The target was the sporulation protein YqfC from an unclassified Lachnospiraceae bacterium, or possibly one domain of it.

Target sequence: MRERITDQLQLPTDIMLGAAILTLSDNRILKVENVQGILGCDEKQIRIMTKHFRITIYGTALMVVSYSRDEVLIKGMIDELHYTSREDGA

Starting minibinder sequence: SKRILDKKTFYNIVKINLEKMAKEGVDAEEGEKLGEEIMEKLNIEDPAERDKFLSELKEELLKKVEEEHGDKFADEIDSLFELAGNLYEAMKAN

Computed backbone of the complex, before any changes:
Amino acid sequence: MRERITDQLQLPTDIMLGAAILTLSDNRILKVENVQGILGCDEKQIRIMTKHFRITIYGTALMVVSYSRDEVLIKGMIDELHYTSREDGA
Amino acid sequence: SKRILDKKTFYNIVKINLEKMAKEGVDAEEGEKLGEEIMEKLNIEDPAERDKFLSELKEELLKKVEEEHGDKFADEIDSLFELAGNLYEAMKAN
């Protein structure tokens, strides 16, 4: 039976402790795992909150198509992903 | 402090999804009204009553869309109501 490497090793970073995981397919589909919330949404901008960062998705025709188990799926024409600190002076 | 998912964001997500489904037949005002109606039904405490009224609202939307677009959007409407429910639960958790 294969043991998982992470079970045998001390986890080195915050990445393994709830860090956001983004999977981008071309510029059309973005899945974000470990999302803490959606701060705002319109067709040109979607802002999400994660453990370490606020992530702003810029584009056109943007749409949140699903949200389940702290995972959000976004479709549209994605131009930029912008990371800011959670405490960026709101 | 900022809320992680507020009502305005919920309404915009619902509106944008509805507009994409019927991009020639639904205006922004109807999208916002639908978001308000879904939120109202989701806020019903009794699960059986809540499920009944959500089903009635979904059927009303399906009938309207079928009159204008046929059966094209049935799956998308189901997905919209699932999305709205999941967003509402996230709002409650925060």

Every structure and effect on binding described here was a computational prediction, presumably a sensible estimate but never a measurement.

The first round made the replacements R3Q, in the binder's opening loop, and E89D, in helix 4. Neither original residue had a steady contact with the target. Predicted binding was essentially unchanged, and the starting design remained the template. Q3 and D89 also stayed clear of the interface.

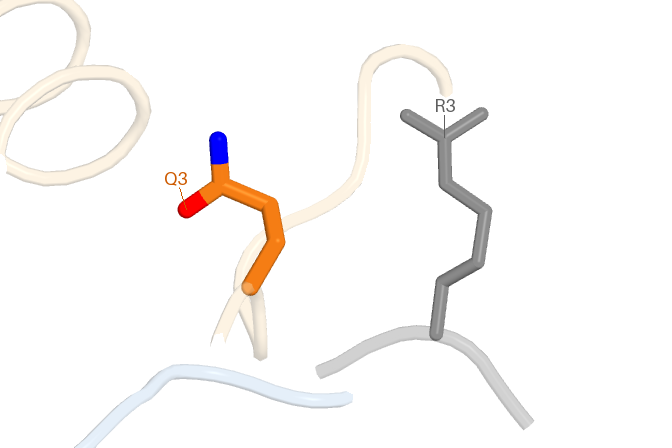
R3Q, with the old binder laid onto the new pose and no target residue near enough to draw; close-ups show old side chains in gray, new ones in orange and target residues in blue. The close-ups each come from a single predicted structure, whose polar contacts are dashed; only those that persist from model to model count as bonds in the text.

Round 2 combined I16K and N86I. In helix 1, I16 had packed against the target's C41, D42, E43 and M63, while N86 in helix 4 lay against target Y67 and hydrogen-bonded to its backbone. The pair was predicted to destabilize the complex severely and was dropped. No reliable pose emerged. Lysine may have fitted poorly into a close-packed site despite the acids nearby, and isoleucine's side chain could not supply asparagine's hydrogen bond.

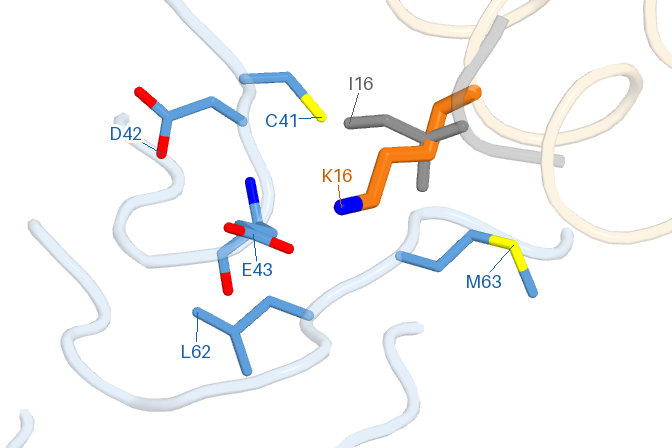
I16K with the target's C41, D42, E43, L62 and M63.

T9E and A90Y came next. T9, in helix 1, had rested on the target's I38 and G40 and hydrogen-bonded to the backbone of L39; A90, in helix 4, touched target Y67. This variant was a far poorer predicted binder, so the template stood. The model could not place it with confidence. Both positions had held small residues close to the target, and either a charged glutamate or a bulky tyrosine might have been too much to accommodate.

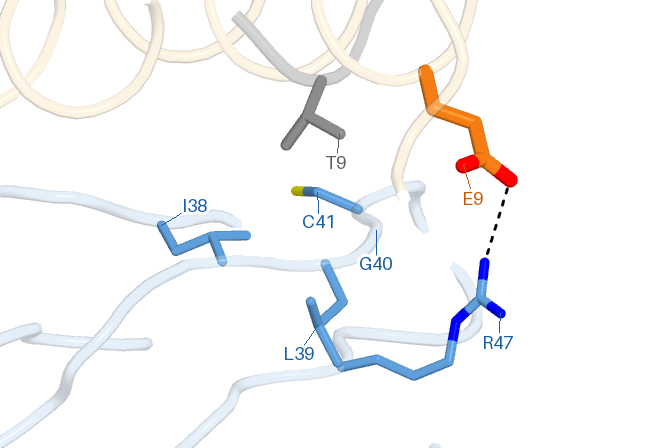
T9E with the target's I38, L39, G40, C41 and R47.

Round 4 tested L5Y and N12D. The loop residue L5 had packed against target I38, and N12 in helix 1 hydrogen-bonded to the backbone of target C41. Together the replacements were predicted to destabilize the complex, and neither was kept. Y5 only grazed I38, and D12 made little contact with C41. The ring perhaps fitted less snugly than leucine, while aspartate lacked the amide NH2 with which asparagine could donate a bond to a backbone carbonyl.

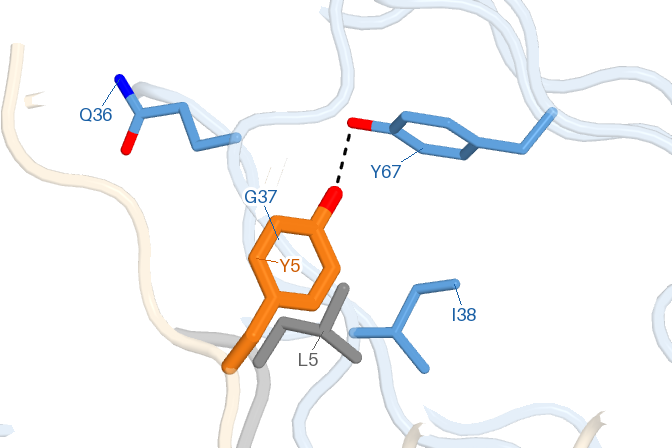
L5Y with the target's Q36, G37, I38 and Y67.

In round 5, R3Q was paired with E19K. R3 had no lasting target contact, whereas E19 in helix 1 sat near the target's E43, one negative charge beside another. The result was a better predicted binder, and it became the template with both replacements. K19 formed a salt bridge with E43, although the binder's T9 lost its hydrogen bond to target L39. Since Q3 still made no steady contact and had shown no benefit in round 1, the likeliest explanation was that a repulsion had become an attraction.

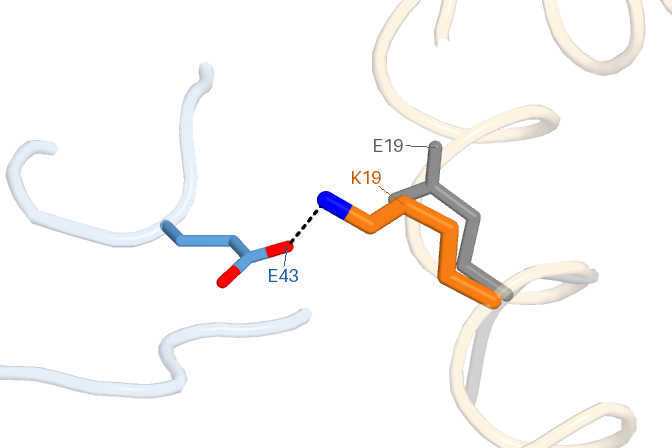
E19K with the target's E43.

Round 6 introduced I4A and I13L. In the new template, loop residue I4 packed against the target's Q36, G37 and Y67 and made a backbone-to-backbone hydrogen bond with I38. I13, in helix 1, nestled among target I38, C41 and V64. A large destabilization was predicted, and the variant was set aside. It had no dependable pose. Alanine offered much less packing surface, and leucine, though the same size as isoleucine, branched at a different carbon and may have suited the hydrophobic patch less well.

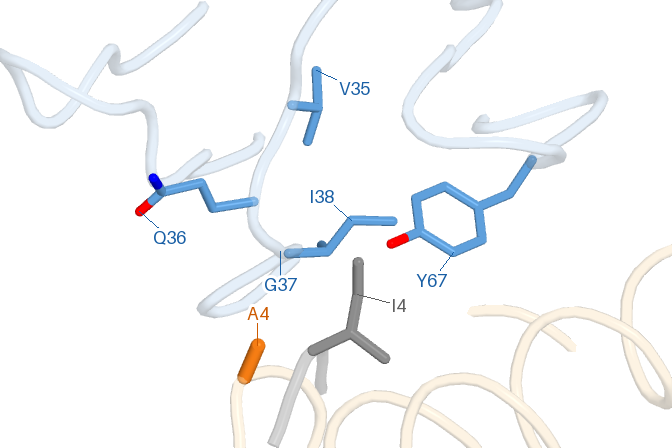
I4A with the target's V35, Q36, G37, I38 and Y67.

A74E and D78E, in round 7, altered helix 4 residues that did not steadily touch the target. The complex was predicted to be about as stable as before, and the template was retained. Neither glutamate engaged the target, which probably explained the tolerance.

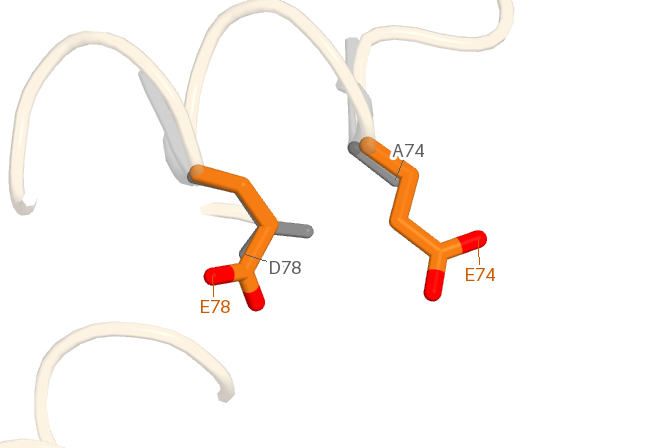
A74E and D78E, with no target residue close enough to draw.

Round 8 made T9W and L83W. T9 had packed against target I38 and G40, and L83 in helix 4 lay along the target strand at V64, V65, S66 and Y67. The double tryptophan variant was a much poorer predicted binder and went no further. Its placement on the target was uncertain. One or both rings may have been too large for the space between the binder's helices and the target's strands.

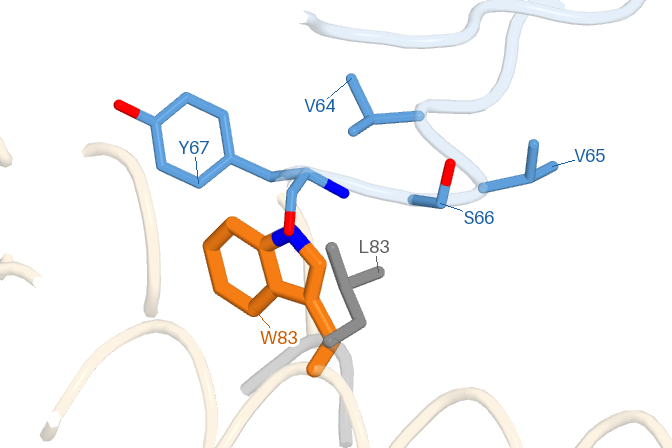
L83W, with the variant laid onto the earlier design's pose, beside the target's V64, V65, S66 and Y67.

The following round changed helix 1 with N17V and K20L. Both original residues had packed against target M63, and N17 also hydrogen-bonded to the backbone of V64. These replacements were predicted to destabilize the complex greatly and were discarded. No trustworthy pose was found. Hydrophobic side chains might have seemed a good match for methionine, but valine could not reproduce the asparagine's bond, which may have helped align the helix with the strand.

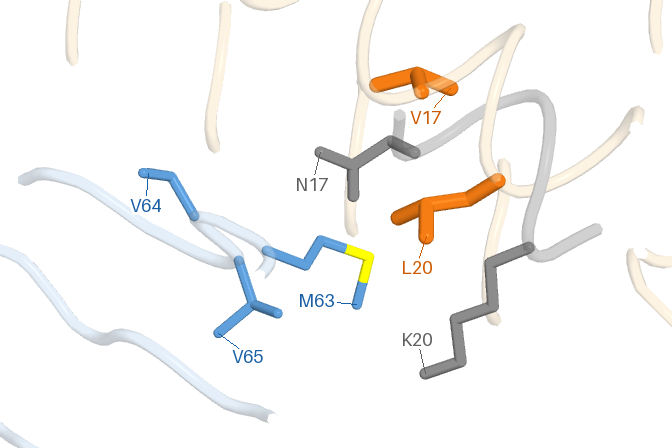
N17V and K20L, with the variant laid onto the earlier design's pose, beside the target's M63, V64 and V65.

Round 10 placed L83V and L87P in helix 4, where L83 had covered the target from V64 to Y67 and L87 had packed against Y67. A far poorer predicted binder resulted, leaving the template in place. The pose shifted, and neither new residue held a steady contact. The binder's N86 lost its hold on target Y67 and I4 left G37, although L5 reached Y67 and T9 regained its bond to L39. Valine was probably too short to fill leucine's place, and proline may have distorted the helix.

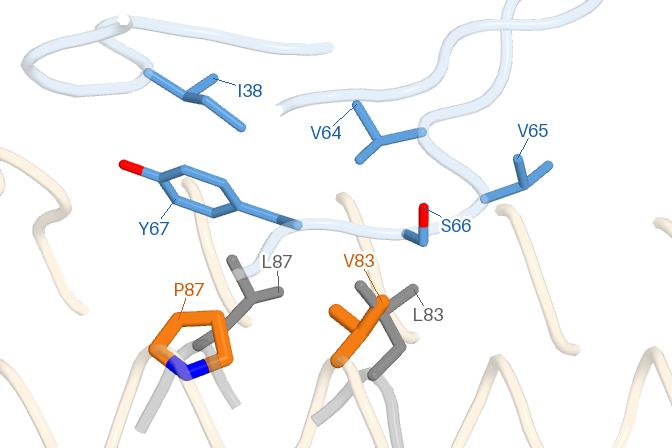
L83V and L87P with the target's I38, V64, V65, S66 and Y67.

Round 11 joined I13L to N17S. I13 had contacted target I38, C41 and V64, while N17 lay against M63 and bonded to the V64 backbone. The prediction was for a strongly destabilized complex, and neither replacement was adopted. The pose was unresolved. Serine could form hydrogen bonds but may have lacked the reach needed here. I13L had now appeared in two heavy losses, making it suspect, though each time its partner could have been responsible.

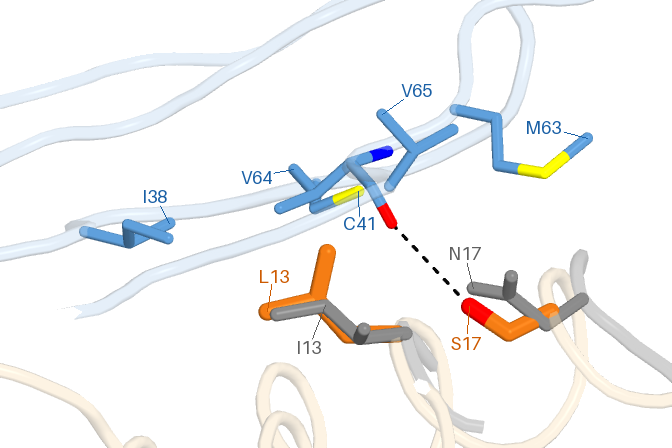
I13L and N17S with the target's I38, C41, M63, V64 and V65.

I4R and L83F made up round 12. I4 had touched the target's Q36, G37 and Y67 and paired with the I38 backbone; L83 lay along target V64 to Y67. The variant was passed over as a much poorer predicted binder. R4 kept the backbone bond to I38, added one to Q36 and now packed against L39, while F83 touched the same residues as leucine had. Elsewhere, binder T9 recovered its bond to L39 and N86 stopped packing against Y67. These contacts did not readily explain so large a loss, though poorer packing around Y67 may have contributed.

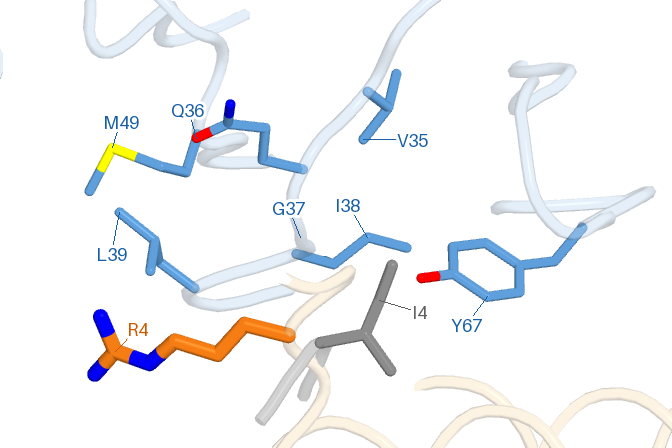
I4R with the target's V35, Q36, G37, I38, L39, M49 and Y67.

Round 13 tried K20E and N86Y. K20 had leaned on target M63, and N86 had both packed against Y67 and bonded to its backbone. The replacements were predicted to destabilize the complex substantially and were not carried forward. E20 still touched M63, and binder T9 again bonded to target L39. Y86 packed against Y67 and S68 but lacked the hydrogen bond. As with isoleucine earlier, losing that bond was a plausible cause, and a new negative charge in the vicinity of target E43 may also have hurt.

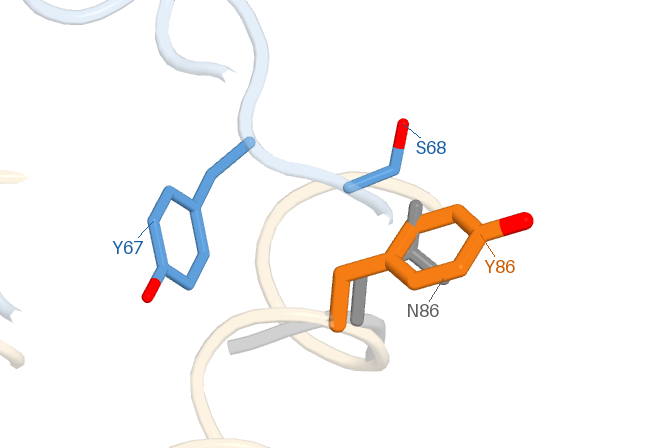
N86Y with the target's Y67 and S68.

Round 14 brought E45K, in a binder loop, and L61F, in helix 3. Neither original residue was in steady contact with the target. The pair was predicted to stabilize the complex, and this design took over as the template. K45 and F61 remained off the interface, and binder I4 lost its packing against target G37, so the contacts did not account for the gain. An effect on the binder's own packing or overall charge was possible, but neither replacement could be credited alone.

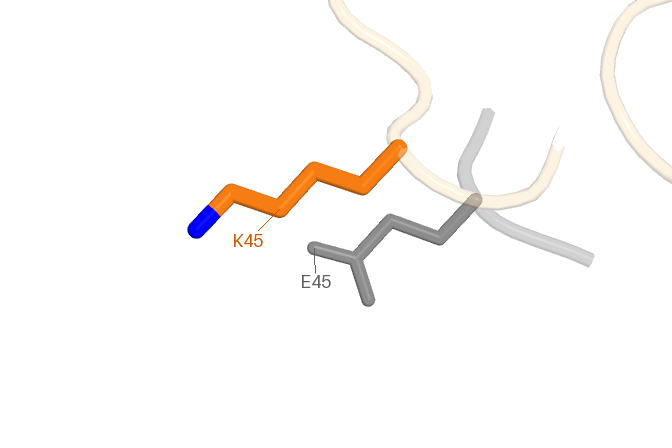
E45K, with the old binder laid onto the new pose and no target residue near enough to draw.

G35L in helix 2 and E76Q in helix 4 followed, both at positions without a stable target contact. The variant was a comparable predicted binder, and the template did not change. L35 and Q76 likewise stayed out of the interface.

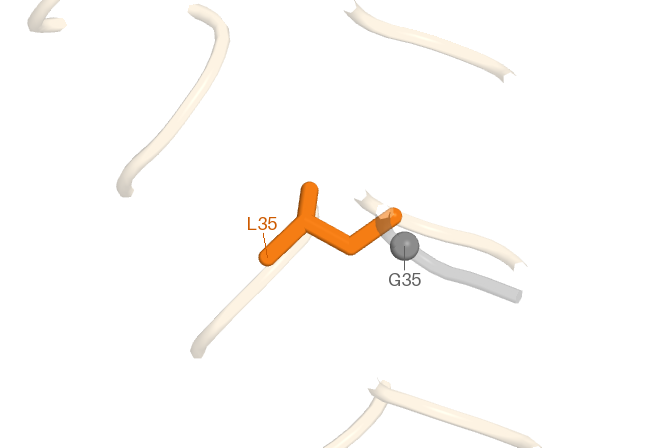
G35L, with no target residue close enough to draw.

In round 16 the replacements were K20R and L87K, at residues that had packed against target M63 and Y67, respectively. This gave a poorer predicted binder, which was not kept. R20 preserved the M63 contact, but K87 no longer held Y67. Binder L83 lost its packing against target V64 and V65, and N86 its packing against Y67. Meanwhile, binder Q3 gained contact with Y67 and a bond to the R69 backbone, and I4 added a backbone bond to Q36. As with proline, giving up the leucine at 87 seemed to loosen neighboring parts of helix 4 from the target.

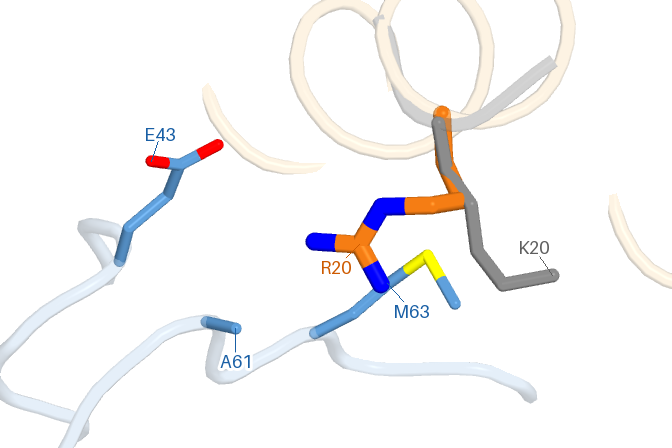
K20R with the target's E43, A61 and M63.

Round 17 made S55D and E67A in the binder's helix 3, where neither residue had a persistent target contact. Predicted stability hardly moved, and the template stayed. D55 and A67 formed no steady contacts either.

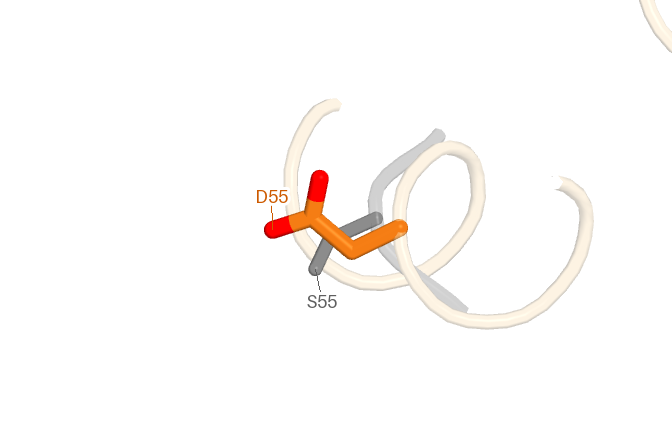
S55D, with no target residue close enough to draw.

The best design overall was the template from round 14, carrying R3Q, E19K, E45K and L61F. It was a far better predicted binder than the starting design, and its interface was modelled with confidence.

Final sequence: SKQILDKKTFYNIVKINLKKMAKEGVDAEEGEKLGEEIMEKLNIKDPAERDKFLSELKEEFLKKVEEEHGDKFADEIDSLFELAGNLYEAMKAN

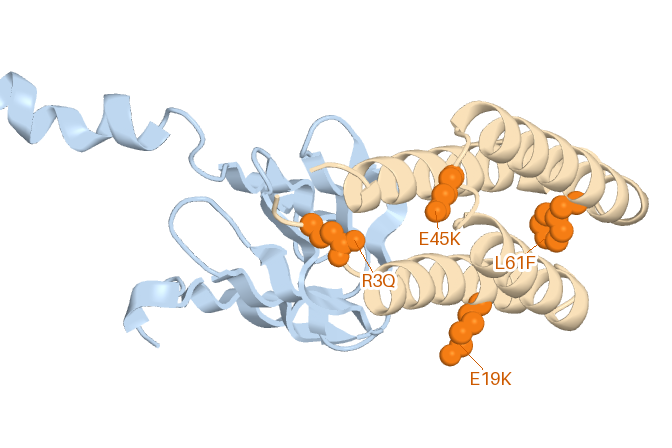
The whole final complex, with the target in pale blue, the binder in pale orange and side chains that differ from the start as orange spheres.

The predictions favored a binder that combined compact hydrophobic packing with hydrogen bonds to the backbone of the target's strands. In the opening loop, the binder's I4 paired with the backbone of target I38, and L5 packed against that residue. Helix 1 supplied a small threonine at 9 over target I38 and G40, and isoleucines at 13 and 16 over the patch around C41, M63 and V64. Helix 4 presented L83 along the target strand from V64 to Y67, with L87 and the small A90 against Y67. Asparagines at binder positions 12, 17 and 86 bonded to the backbone of target C41, V64 and Y67, respectively. Lysine was favored at 19, opposite target E43, and remained the preferred residue at 20, against M63.

The predictions disfavored variants that put aromatic rings at binder positions 5, 9, 83, 86 or 90, shortened the side chains at 4 or 83, or introduced charge at 4, 9, 16 or 87. The same held for swapping I13 for leucine, putting proline in helix 4 or replacing any of the backbone-binding asparagines. Because replacements always came in pairs, these preferences were inferences rather than isolated effects. The clearest predicted opportunity was complementing the charge of target E43, while positions away from the interface were tolerant and, in one pairing, improved predicted binding.